# Reading an antibody interface on a PglD N-terminal domain-containing protein

The target is a PglD N-terminal domain-containing protein from Sphingobacteriaceae.

Target sequence: MLYIYGATAHAKVAVETAEELKLDIAGLIDKSLLITDVFDYPVELHQEINQEEDMVFLAILDSGLRQRIVSENCFWKYCSLIHPKAHVSKRADIGKGTLILPGASIAPDVQIGNHCVIGSNAVIASNTIVEDFVTIGPNSSIGSNVLIGSGSEISANIHISAEETIEKNSYIMSVQ

Starting antibody Fv, heavy-chain then light-chain, each numbered sequentially: VH: EVKLLESGPGLVAPSESLSITCTISGFSLTSYRDSWIRQPPGKGLEWLGVIFNERMKLFNSLFKSRLSITRDNSKSQVFLEMDSLQTDDTAMYYCAKSELGVDLAYWGQGTSVTVSS VL: EIVMTQSPKFMSTSIGDRVNITCKATQNLNDAATWYQQKPGQSPQALIFLSSMRLTGVPARFTGSGSGTDFTLTINNVKSEDLADYFCLQTVQFKKTFGSGTKLEIK

Folding the sequences together gives this model.
């Protein structure tokens, strides 16, 4: 059974992606919210996870918080949610707990780590390494041979040139 | 559980080359990142470099001209090569892997290398 | 290059004491610091990452604090098995640099 951890607006995206994948969603878990359901799925404050039978997806957009929750729940089994409308090369490696949204395009020899969020229509060119807990915003384009350090967050509509290195915990935002 | 084991020559003459093999076994959540660190006797740790793939490697600037890091995925092995050894290259050499955003989370036991005439 | 300055270099303490080991960086790391323990004859083992996050299996008496350029590893209620060298590591850059180390001895 799949449990979605977190009941925020990001959880709605995770729930819809899981439904498109035809996964059985048992419910959501949230320790800090008054919300009792998301799209008629129940939200529970406390839920026991069967480490052998259950899968978890973290619907937490904040990269640091995702990492903290994983460190506190290291024995949980995490699954990735790759939307059917994403184009992922068969030669790309995708970690666990990662969300890849519709229209994203992942080139050959890309390595995407665990617990990443790849936004709608994001493009990741060949040989790029995306470390764990990275968030790439919608419509962003990442060049070839880029290194993106763990915990980094790249906003929507950002272009990263080929061969660039984005150090750990970087926040790359558009200037308005 | 990821396990790493270094193996190297032990004793090397000055001006010669060093080659160390890191053999990796067990499950890893990320298999694409392998790092090398050394520790001279009684001293601190020195980061040497990291390999992500054959096209993407980073090295400590002080050692870059003498270092090579390569990988053979079919054997689950990573190789460190260092040229033009001097006596101050005597150290314990370690391989390590980063995992789940924790840098250098798993370390091998190390292999001792002595550079002596 | 980010230089990590660690102090003290050596500390002698008693079982049950509270120990603080500090690490200062030449540049802002935000929270990107990691602490390692190296027991005699062993390789380093990670204790704390992201300044304050304890790895699984690390006793609660080990705590990390700080951000920016100043970081502290605190060992509460020191035990005999805590005899080790301790190192900090900056993890903001892919090219890593370690602190010089702190040798902790138990009286």
């Amino acid at each position: 059974m799949l449990y979605i951890y977190g009941a925020t607006a990001h959880a709605k995206v995770a729930v819809e992606t899981a439904e498109e994948l035809k996964l059985d969603i048992a419910g959501l878990i949230d320790k800090s919210l008054l919300i009792t359901d998301v799209f008629d799925y129940p939200v529970e404050l406390h839920q026991e996870i069967n480490q052998e039978e259950d899968m978890v997806f973290l619907a937490i957009l904040d990269s640091g918080l995702r990492q903290r929750i994983v460190s506190e729940n290291c024995f949980w089994k995490y699954c990735s949610l790759i939307h059917p409308k994403a184009h992922v090369s068969k030669r790309a490696d995708i970690g666990k707990g990662t969300l890849i949204l519709p229209g994203a395009s992942i080139a050959p020899d890309v390595q995407i780590g665990n617990h990443c969020v790849i936004g709608s229509n994001a493009v990741i060119a060949s040989n790029t390494i995306v470390e764990d807990f990275v968030t790439i915003g919608p419509n962003s384009s990442i060049g070839s041979n880029v290194l993106i350090g763990s915990g980094s967050e790249i906003s929507a509509n950002i272009h990263i040139s080929a061969e660039e290195t984005i150090e750990k915990n970087s926040y790359i935002m558009s200037v308005q | 559980e990821v396990k790493l084991l270094e193996s190297g020559p032990g004793l090397v003459a000055p001006s010669e080359s060093l080659s160390i093999t890191c053999t990796i076994s067990g499950f890893s959540l990320t298999s694409y990142r392998d790092s090398w660190i050394r520790q001279p006797p009684g001293k601190g740790l020195e980061w040497l470099g990291v390999i992500f793939n054959e096209r993407m490697k980073l090295f400590n600037s002080l050692f870059k001209s003498r270092l090579s890091i390569t990988r053979d995925n079919s054997k689950s092995q990573v190789f460190l090569e260092m040229d033009s050894l001097q006596t101050d290259d005597t150290a314990m050499y370690y391989c390590a892997k980063s995992e789940l955003g924790v840098d250098l989370a798993y370390w091998g036991q190390g292999t001792s290398v002595t550079v002596s005439s | 290059e980010i230089v990590m300055t660690q102090s003290p270099k050596f500390m002698s303490t008693s079982i049950g004491d509270r120990v603080n080991i500090t690490c200062k960086a030449t540049q802002n790391l935000n929270d990107a610091a990691t602490w390692y323990q190296q027991k005699p004859g062993q390789s380093p083992q990670a204790l704390i990452f992201l300044s304050s996050m304890r790895l699984t299996g690390v006793p609660a008496r080990f705590t990390g604090s700080g951000s920016g350029t100043d970081f502290t590893l605190t060992i509460n209620n020191v035990k005999s098995e805590d005899l080790a060298d301790y190192f900090c590591l900056q993890t903001v850059q892919f090219k890593k640099t370690f602190g010089s180390g702190t040798k902790l001895e138990i009286k």

Every structure and every ranking here is computed; no laboratory measurement of binding supports them.

## Heavy-chain CDR-H2 and the neighboring loops

**Trial 1: what do the heavy-chain substitutions F52Y/M56I do in CDR-H2?**

Result: the pair ranks better than the starting design and becomes the running best. Heavy-chain Phe52 rests against the target's Ile129 and Leu147. Tyr52 keeps both neighbors and adds a hydrogen bond to target Glu131, plausibly because its ring now carries a polar hydroxyl. Heavy-chain Ile56 stays against Ile129 and Asn145, as Met56 did, but exchanges Val146 for Leu147. Nearby, heavy-chain Arg55 gains a salt bridge with target Glu163, while some CDR-H3 backbone hydrogen bonds disappear. The two substitutions arrive together, so their shares can't be separated.

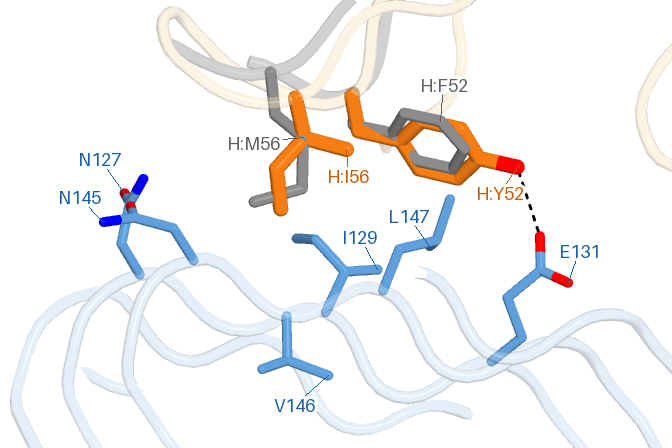
Heavy-chain F52Y/M56I beside target residues Ile129, Glu131, Asn145 and Leu147, with the old side chains in gray, the new ones in orange and the target in blue. Here and below, any dashes link polar atoms that lie close in one sampled model; only those that persist from model to model count as bonds in the text.

**Trial 2: what follows from heavy-chain Y52K in CDR-H2 with light-chain K96D in CDR-L3?**

Result: predicted binding is far weaker, and both substitutions are dropped. In the running best, heavy-chain Tyr52 lies against target Ile129 and Leu147 and hydrogen-bonds to Glu131, while light-chain Lys96 sits near target Lys168, a like charge. The variant has no reliable modelled placement, so its new contacts can't be read. One likely factor is that lysine has no aromatic ring to cover Ile129 and Leu147. The contacts don't explain why replacing Lys96 with an acid brings no visible benefit.

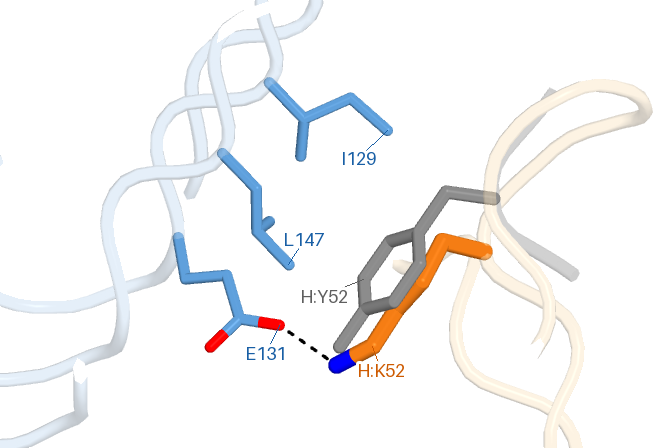
Heavy-chain Y52K near target residues Ile129, Glu131 and Leu147.

**Trial 3: how does the design respond to heavy-chain N53R/L100F, one substitution in CDR-H2 and one in CDR-H3?**

Result: this variant is expected to be a much weaker binder, and the running best stands. Before the change, the heavy-chain Asn53 side chain hydrogen-bonds to the backbone of target Asn127, and heavy-chain Leu100 sits against target Val70 and Asn114. Again the model can't place the altered interface with confidence. Both newcomers are larger than the residues they replace, so crowding is a reasonable inference, though neither is tested alone.

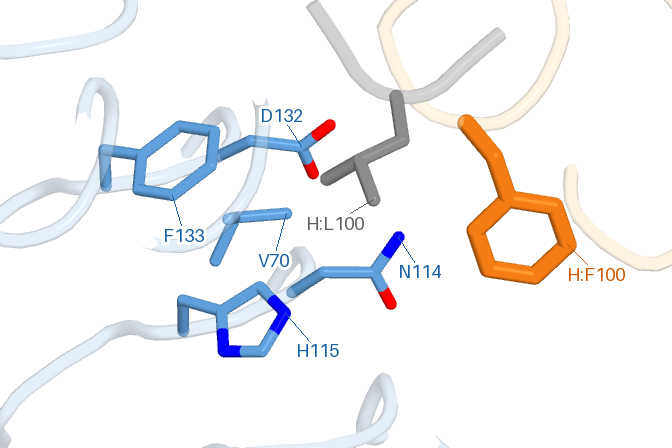
Heavy-chain L100F near target residues Val70, Asn114, Asp132 and Phe133.

## Light-chain CDR-L3 and the target's Lys168

**Trial 4: what does light-chain T91D change in CDR-L3?**

Result: a predicted gain, and Asp91 is carried forward. Light-chain Thr91 only grazes target Lys168. Asp91 forms a salt bridge with that lysine, and its backbone hydrogen-bonds there too. Opposite charges offer a simple explanation, and because this substitution is made alone, the gain belongs to it. Elsewhere, heavy-chain Leu100 and Gly101 regain backbone hydrogen bonds to target Gln67 and Lys168, while Leu100 loses its contact with Asn114 and light-chain Phe94 loses its contact with Glu131.

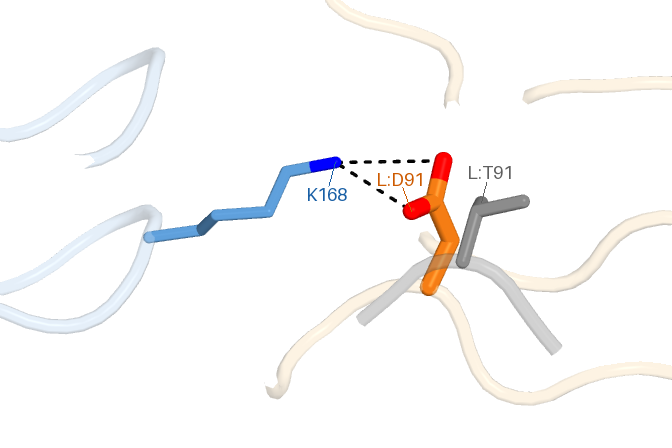
Light-chain T91D facing target residue Lys168.

## Heavy-chain CDR-H1 and CDR-H3, with CDR-L3 alongside

**Trial 5: what happens with heavy-chain Y32T in CDR-H1 and D103E in CDR-H3?**

Result: the pair ranks far worse and isn't kept. Heavy-chain Tyr32 covers target Gln111 and Ile129, whereas Thr32 merely brushes Gln111. Heavy-chain Asp103 has a salt bridge with target Lys168 despite lying close to the like-charged Glu131; Glu103 settles on no lasting partner. Threonine's smaller, ringless side chain probably leaves part of the surface uncovered. Backbone hydrogen bonds from heavy-chain Leu100 and Gly101 are lost as well, and the two substitutions can't be judged apart.

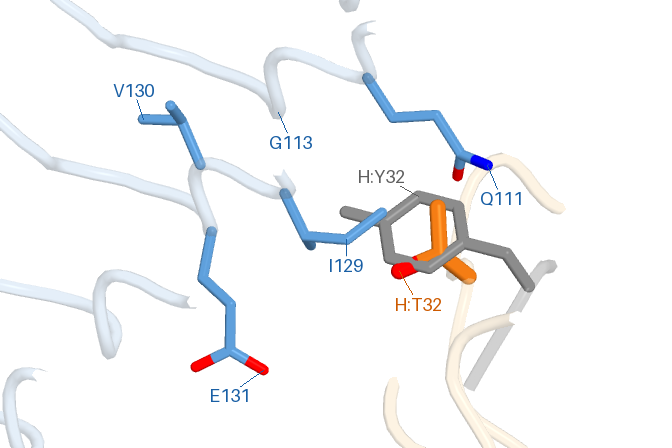
Heavy-chain Y32T near target residues Gln111, Ile129 and Glu131.

**Trial 6: what is the effect of heavy-chain L100T in CDR-H3 with light-chain F94G in CDR-L3?**

Result: the variant underperforms in silico by a wide margin, so the running best is unchanged. Heavy-chain Leu100 touches target Val70 and Phe133, and its backbone bonds to Gln67. Light-chain Phe94 lies against target Leu147, Gly149, Thr165 and Glu167, with a backbone hydrogen bond to Glu167. No trustworthy placement emerges for the variant. Both substitutions cut back nonpolar side chains, which may remove too much contact, but the pair doesn't show which matters more.

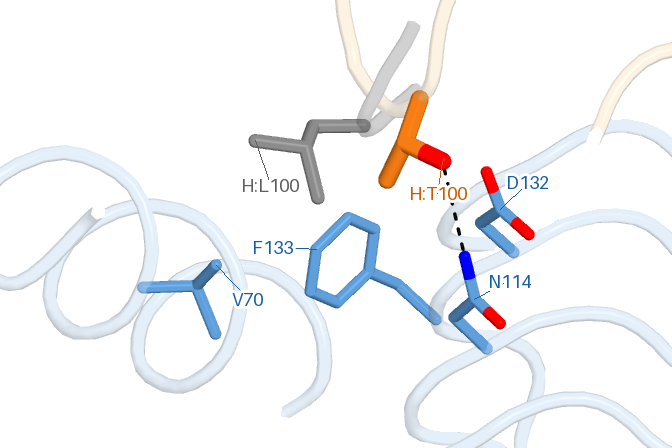
Heavy-chain L100T near target residues Val70, Asn114 and Phe133.

**Trial 7: what do heavy-chain G101N and light-chain V92F/Q93T do together in the two CDR3 loops?**

Result: the ranking is essentially level, and none of the three is carried forward. Heavy-chain Gly101 loses backbone hydrogen bonds to target Asp132 and Lys168, but the Asn101 side chain bonds to Ser71 and rests against Phe133. Light-chain Phe92 gains contact with target Asn169, including a backbone hydrogen bond, where Val92 had only slight contact with Glu167 and Lys168. Light-chain Thr93 stays against Glu167, as Gln93 did. Heavy-chain Leu100 meanwhile loses its links to Gln67 and Val70. Gains and losses may simply offset each other.

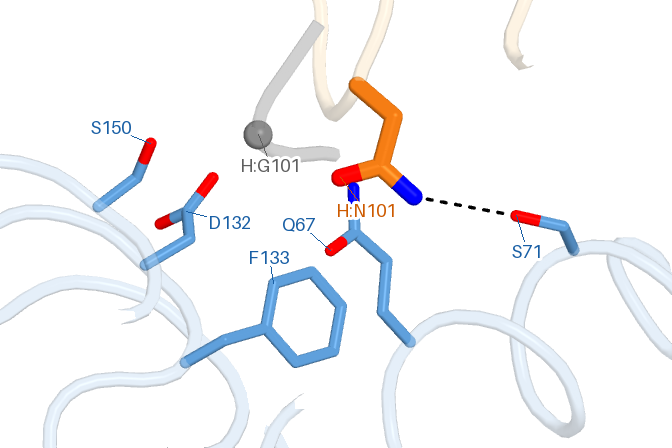
Heavy-chain G101N near target residues Ser71, Asp132, Phe133 and Ser150.

## Light-chain CDR-L2 and the target's Arg68

**Trial 8: how do light-chain S52D/M53F in CDR-L2 and F94H in CDR-L3 alter the interface?**

Result: the trio outperforms the running best in silico and replaces it. Light-chain Ser52 has little contact with target Arg68, while Asp52 forms a salt bridge with it, a natural match of opposite charges. Light-chain Phe53 keeps Met53's contact with target Ser71 and reaches Glu72. Light-chain His94 gives up Gly149 and Thr165 but holds Leu147 and Glu167, and its side chain hydrogen-bonds to the backbone of Ile166. No single substitution can claim the gain.

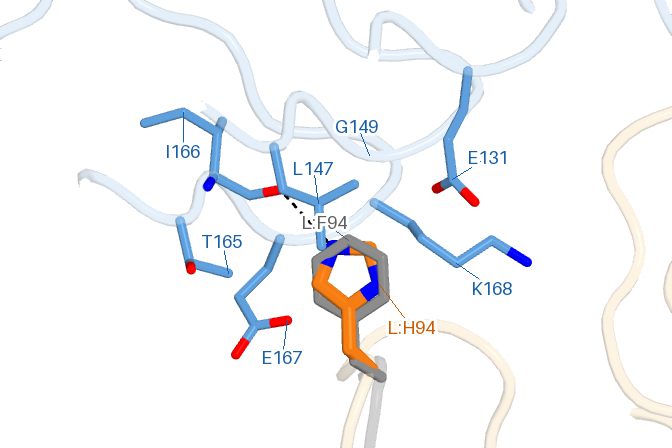
Light-chain F94H near target residues Leu147, Thr165, Ile166 and Glu167.

**Trial 9: what comes of heavy-chain R33S in CDR-H1, I56D in CDR-H2 and light-chain F53V in CDR-L2?**

Result: a large predicted loss, and all three are set aside. Heavy-chain Arg33 makes a salt bridge with target Glu131; Ser33 has no stable contact, as expected once the positive charge is gone. Heavy-chain Asp56 keeps Ile129 but not Asn145 or Leu147. Light-chain Val53 leaves target Ser71 and Glu72 for Arg68. The salt bridge between heavy-chain Arg55 and target Glu163 also vanishes. The damage can't be divided among the three.

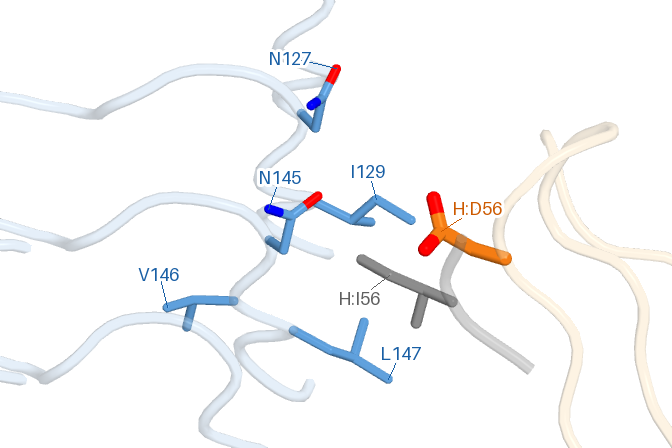
Heavy-chain I56D near target residues Ile129, Asn145 and Leu147.

**Trial 10: what do light-chain S51T/D52S do in CDR-L2?**

Result: predicted binding is weaker, and the running best keeps Ser51 and Asp52. The salt bridge from light-chain Asp52 to target Arg68 disappears, since serine carries no charge to sustain it. Thr51 loses even the slight contact Ser51 had with Arg68. Light-chain Leu50 also lets go of Arg68, while Phe53 shifts from Ser71 toward that arginine. The loss of charge is the clearest difference, though S51T may contribute.

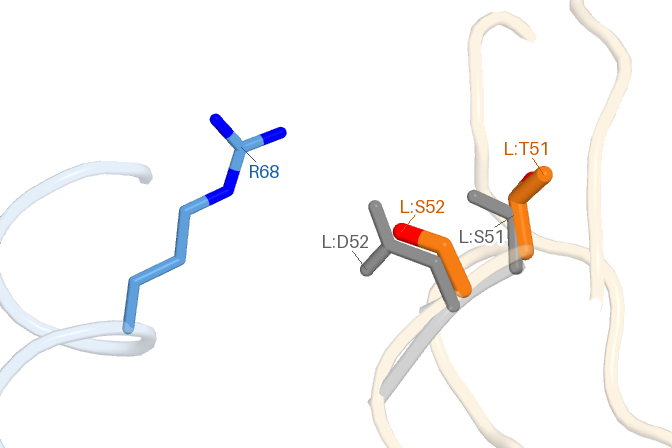
Light-chain S51T/D52S facing target residue Arg68.

## Around the edges of CDR-H2, CDR-L2 and CDR-L3

**Trial 11: what does heavy-chain L58F do near the end of CDR-H2?**

Result: this lone substitution ranks far worse and is rejected. Heavy-chain Leu58 has only light contact with target Leu147, whereas Phe58 lies firmly against Leu147 and Thr165. Its neighbors pay for that: heavy-chain Tyr52 loses Ile129, Asn53 loses its bond to the backbone of Asn127, and Ile56 loses Asn145. The bulkier ring probably disturbs the loop around it, so more contact at one position doesn't guarantee a better interface.

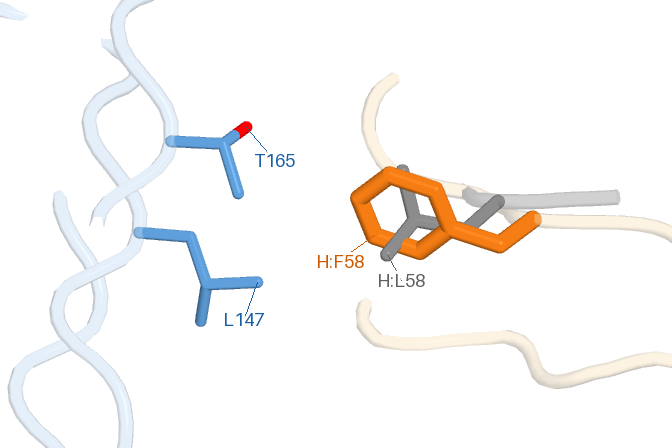
Heavy-chain L58F near target residues Leu147 and Thr165.

**Trial 12: what do light-chain D52V in CDR-L2 and K96Y in CDR-L3 do?**

Result: the pair is expected to be a far weaker binder, and neither is adopted. Light-chain Val52 can't maintain Asp52's salt bridge with target Arg68, having no charge. Light-chain Tyr96 removes the like-charge closeness between Lys96 and target Lys168, yet finds no steady partner. Backbone hydrogen bonds from heavy-chain Leu100 and Gly101 are also lost. The contacts don't fully account for the size of the drop.

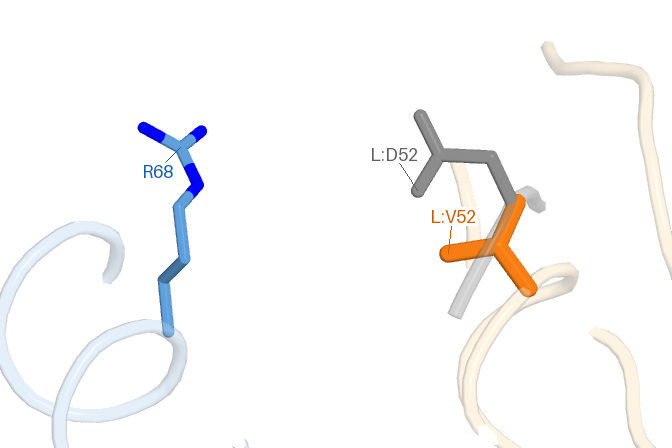
Light-chain D52V near target residue Arg68.

## CDR-H1 and the charged light-chain loops

**Trial 13: what do heavy-chain R33K in CDR-H1 and light-chain N30R in CDR-L1 do?**

Result: the pair ranks better and becomes the running best. Heavy-chain Lys33 preserves Arg33's salt bridge with target Glu131, consistent with its positive charge, though it covers less of that residue. Light-chain Arg30 makes only faint contact with target Gly64, Gln67 and Asn169, where Asn30 had none that lasted. Heavy-chain Leu29 gains a backbone hydrogen bond to Asn114, and the Asn53 side chain bonds to Asn127. These modest changes don't clearly explain the gain or assign it to either substitution.

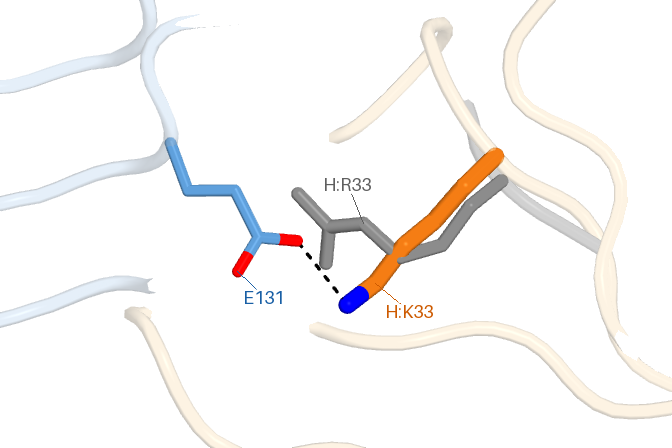
Heavy-chain R33K facing target residue Glu131.

**Trial 14: how does the design take heavy-chain K33E in CDR-H1, Y52R in CDR-H2 and G101R in CDR-H3?**

Result: the trio ranks far worse, and the running best remains. It replaces heavy-chain Lys33, the salt-bridge partner of target Glu131; Tyr52, which touches Ile129, Glu131 and Leu147; and Gly101, whose backbone bonds to Ser150 and Lys168. The variant can't be placed reliably. Glu33 would put a negative charge where the running best pairs a positive one with Glu131, a likely penalty, but the three effects stay entangled.

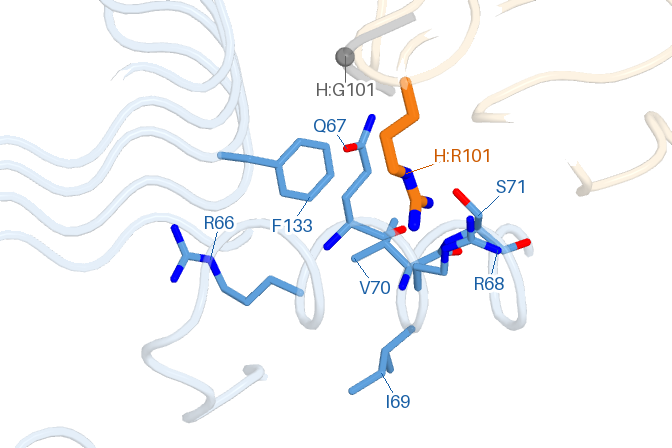
Heavy-chain G101R, laid onto the earlier design's pose, near target residues Gln67, Val70, Ser71 and Phe133.

**Trial 15: what do light-chain D31G in CDR-L1 and D91E in CDR-L3 do?**

Result: a predicted loss, so both aspartates stay. Light-chain Asp31 has a salt bridge with target Arg68 that Gly31, lacking a side chain, can't make. Light-chain Glu91 keeps the negative charge but hardly meets target Lys168, suggesting that side-chain length matters here too. Light-chain Arg30 gains a salt bridge with target Glu167, which doesn't rescue the ranking. Heavy-chain Tyr32 also loses its contacts with Ile129 and Glu131.

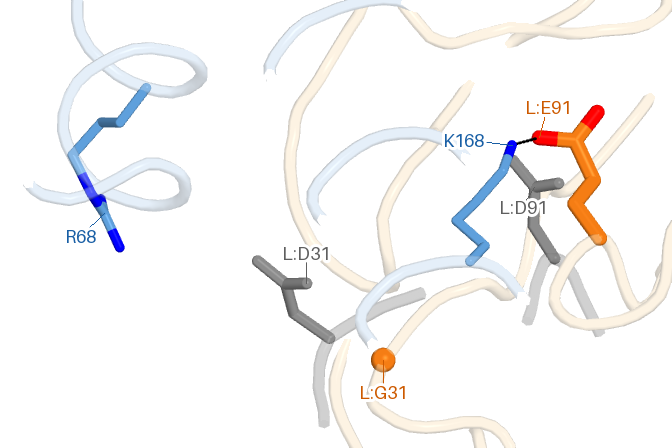
Light-chain D31G/D91E near target residues Arg68 and Lys168.

**Trial 16: what do light-chain L50N in CDR-L2 and V92I/K96F in CDR-L3 do?**

Result: the trio ranks worse and isn't carried forward. Light-chain Leu50 rests against target Gln67 and Arg68, with a backbone hydrogen bond to Arg68; Asn50 instead bonds to Gln67 and Asn169. Light-chain Ile92 retains Val92's backbone pairing with Lys168 and adds contact with Glu167, while Phe96 finds no lasting partner. Asparagine's smaller, polar side chain may cover the surface less well, but the combination leaves that unproven.

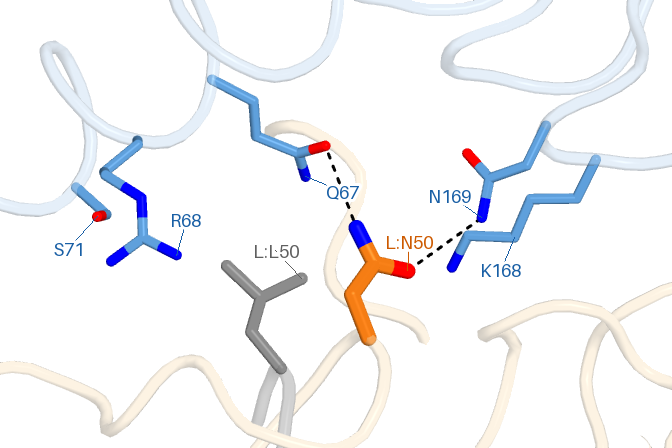
Light-chain L50N near target residues Gln67, Arg68 and Asn169.

## The final interface and what this target wants

The overall best is the design from trial 13, which ranks far better than the start.

Final design, heavy-chain then light-chain: VH: EVKLLESGPGLVAPSESLSITCTISGFSLTSYKDSWIRQPPGKGLEWLGVIYNERIKLFNSLFKSRLSITRDNSKSQVFLEMDSLQTDDTAMYYCAKSELGVDLAYWGQGTSVTVSS VL: EIVMTQSPKFMSTSIGDRVNITCKATQNLRDAATWYQQKPGQSPQALIFLSDFRLTGVPARFTGSGSGTDFTLTINNVKSEDLADYFCLQDVQHKKTFGSGTKLEIK

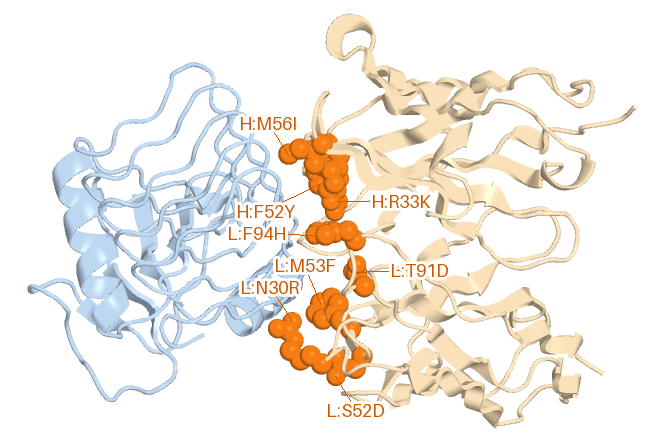
The whole final complex, with the target in pale blue, the binder in pale orange and the side chains that differ from the start as orange spheres.

The predictions favor complementary charge at several points. Heavy-chain position 33 wants a positive side chain opposite target Glu131: arginine and lysine both serve, while serine and glutamate appear only in sets that rank far worse. On the light-chain, Asp52 and Asp31 suit target Arg68, and Asp91 suits Lys168. Only the gain from T91D is isolated; glutamate there falls short alongside D31G.

Heavy-chain position 52 favors an aromatic ring with a hydroxyl, able to cover Ile129 and Leu147 and bond to Glu131. Tyr32, Leu100 and Asp103 also look worth keeping, as does a nonpolar residue at 56, though their failed replacements all came in combinations. Position 58 favors leucine over phenylalanine, a clear single-substitution result.

On the light-chain, Leu50, Phe53 and His94 supply useful contact. Positions 92 and 93 seem more tolerant, since changes there appear in a set that ranks level. Lys96 remains a puzzle: every set replacing it ranks worse, despite its closeness to Lys168.

What to avoid, then, is reversing or erasing charges opposite Glu131, Arg68 and Lys168, trimming the nonpolar and aromatic contacts, and forcing bulk into CDR-H2.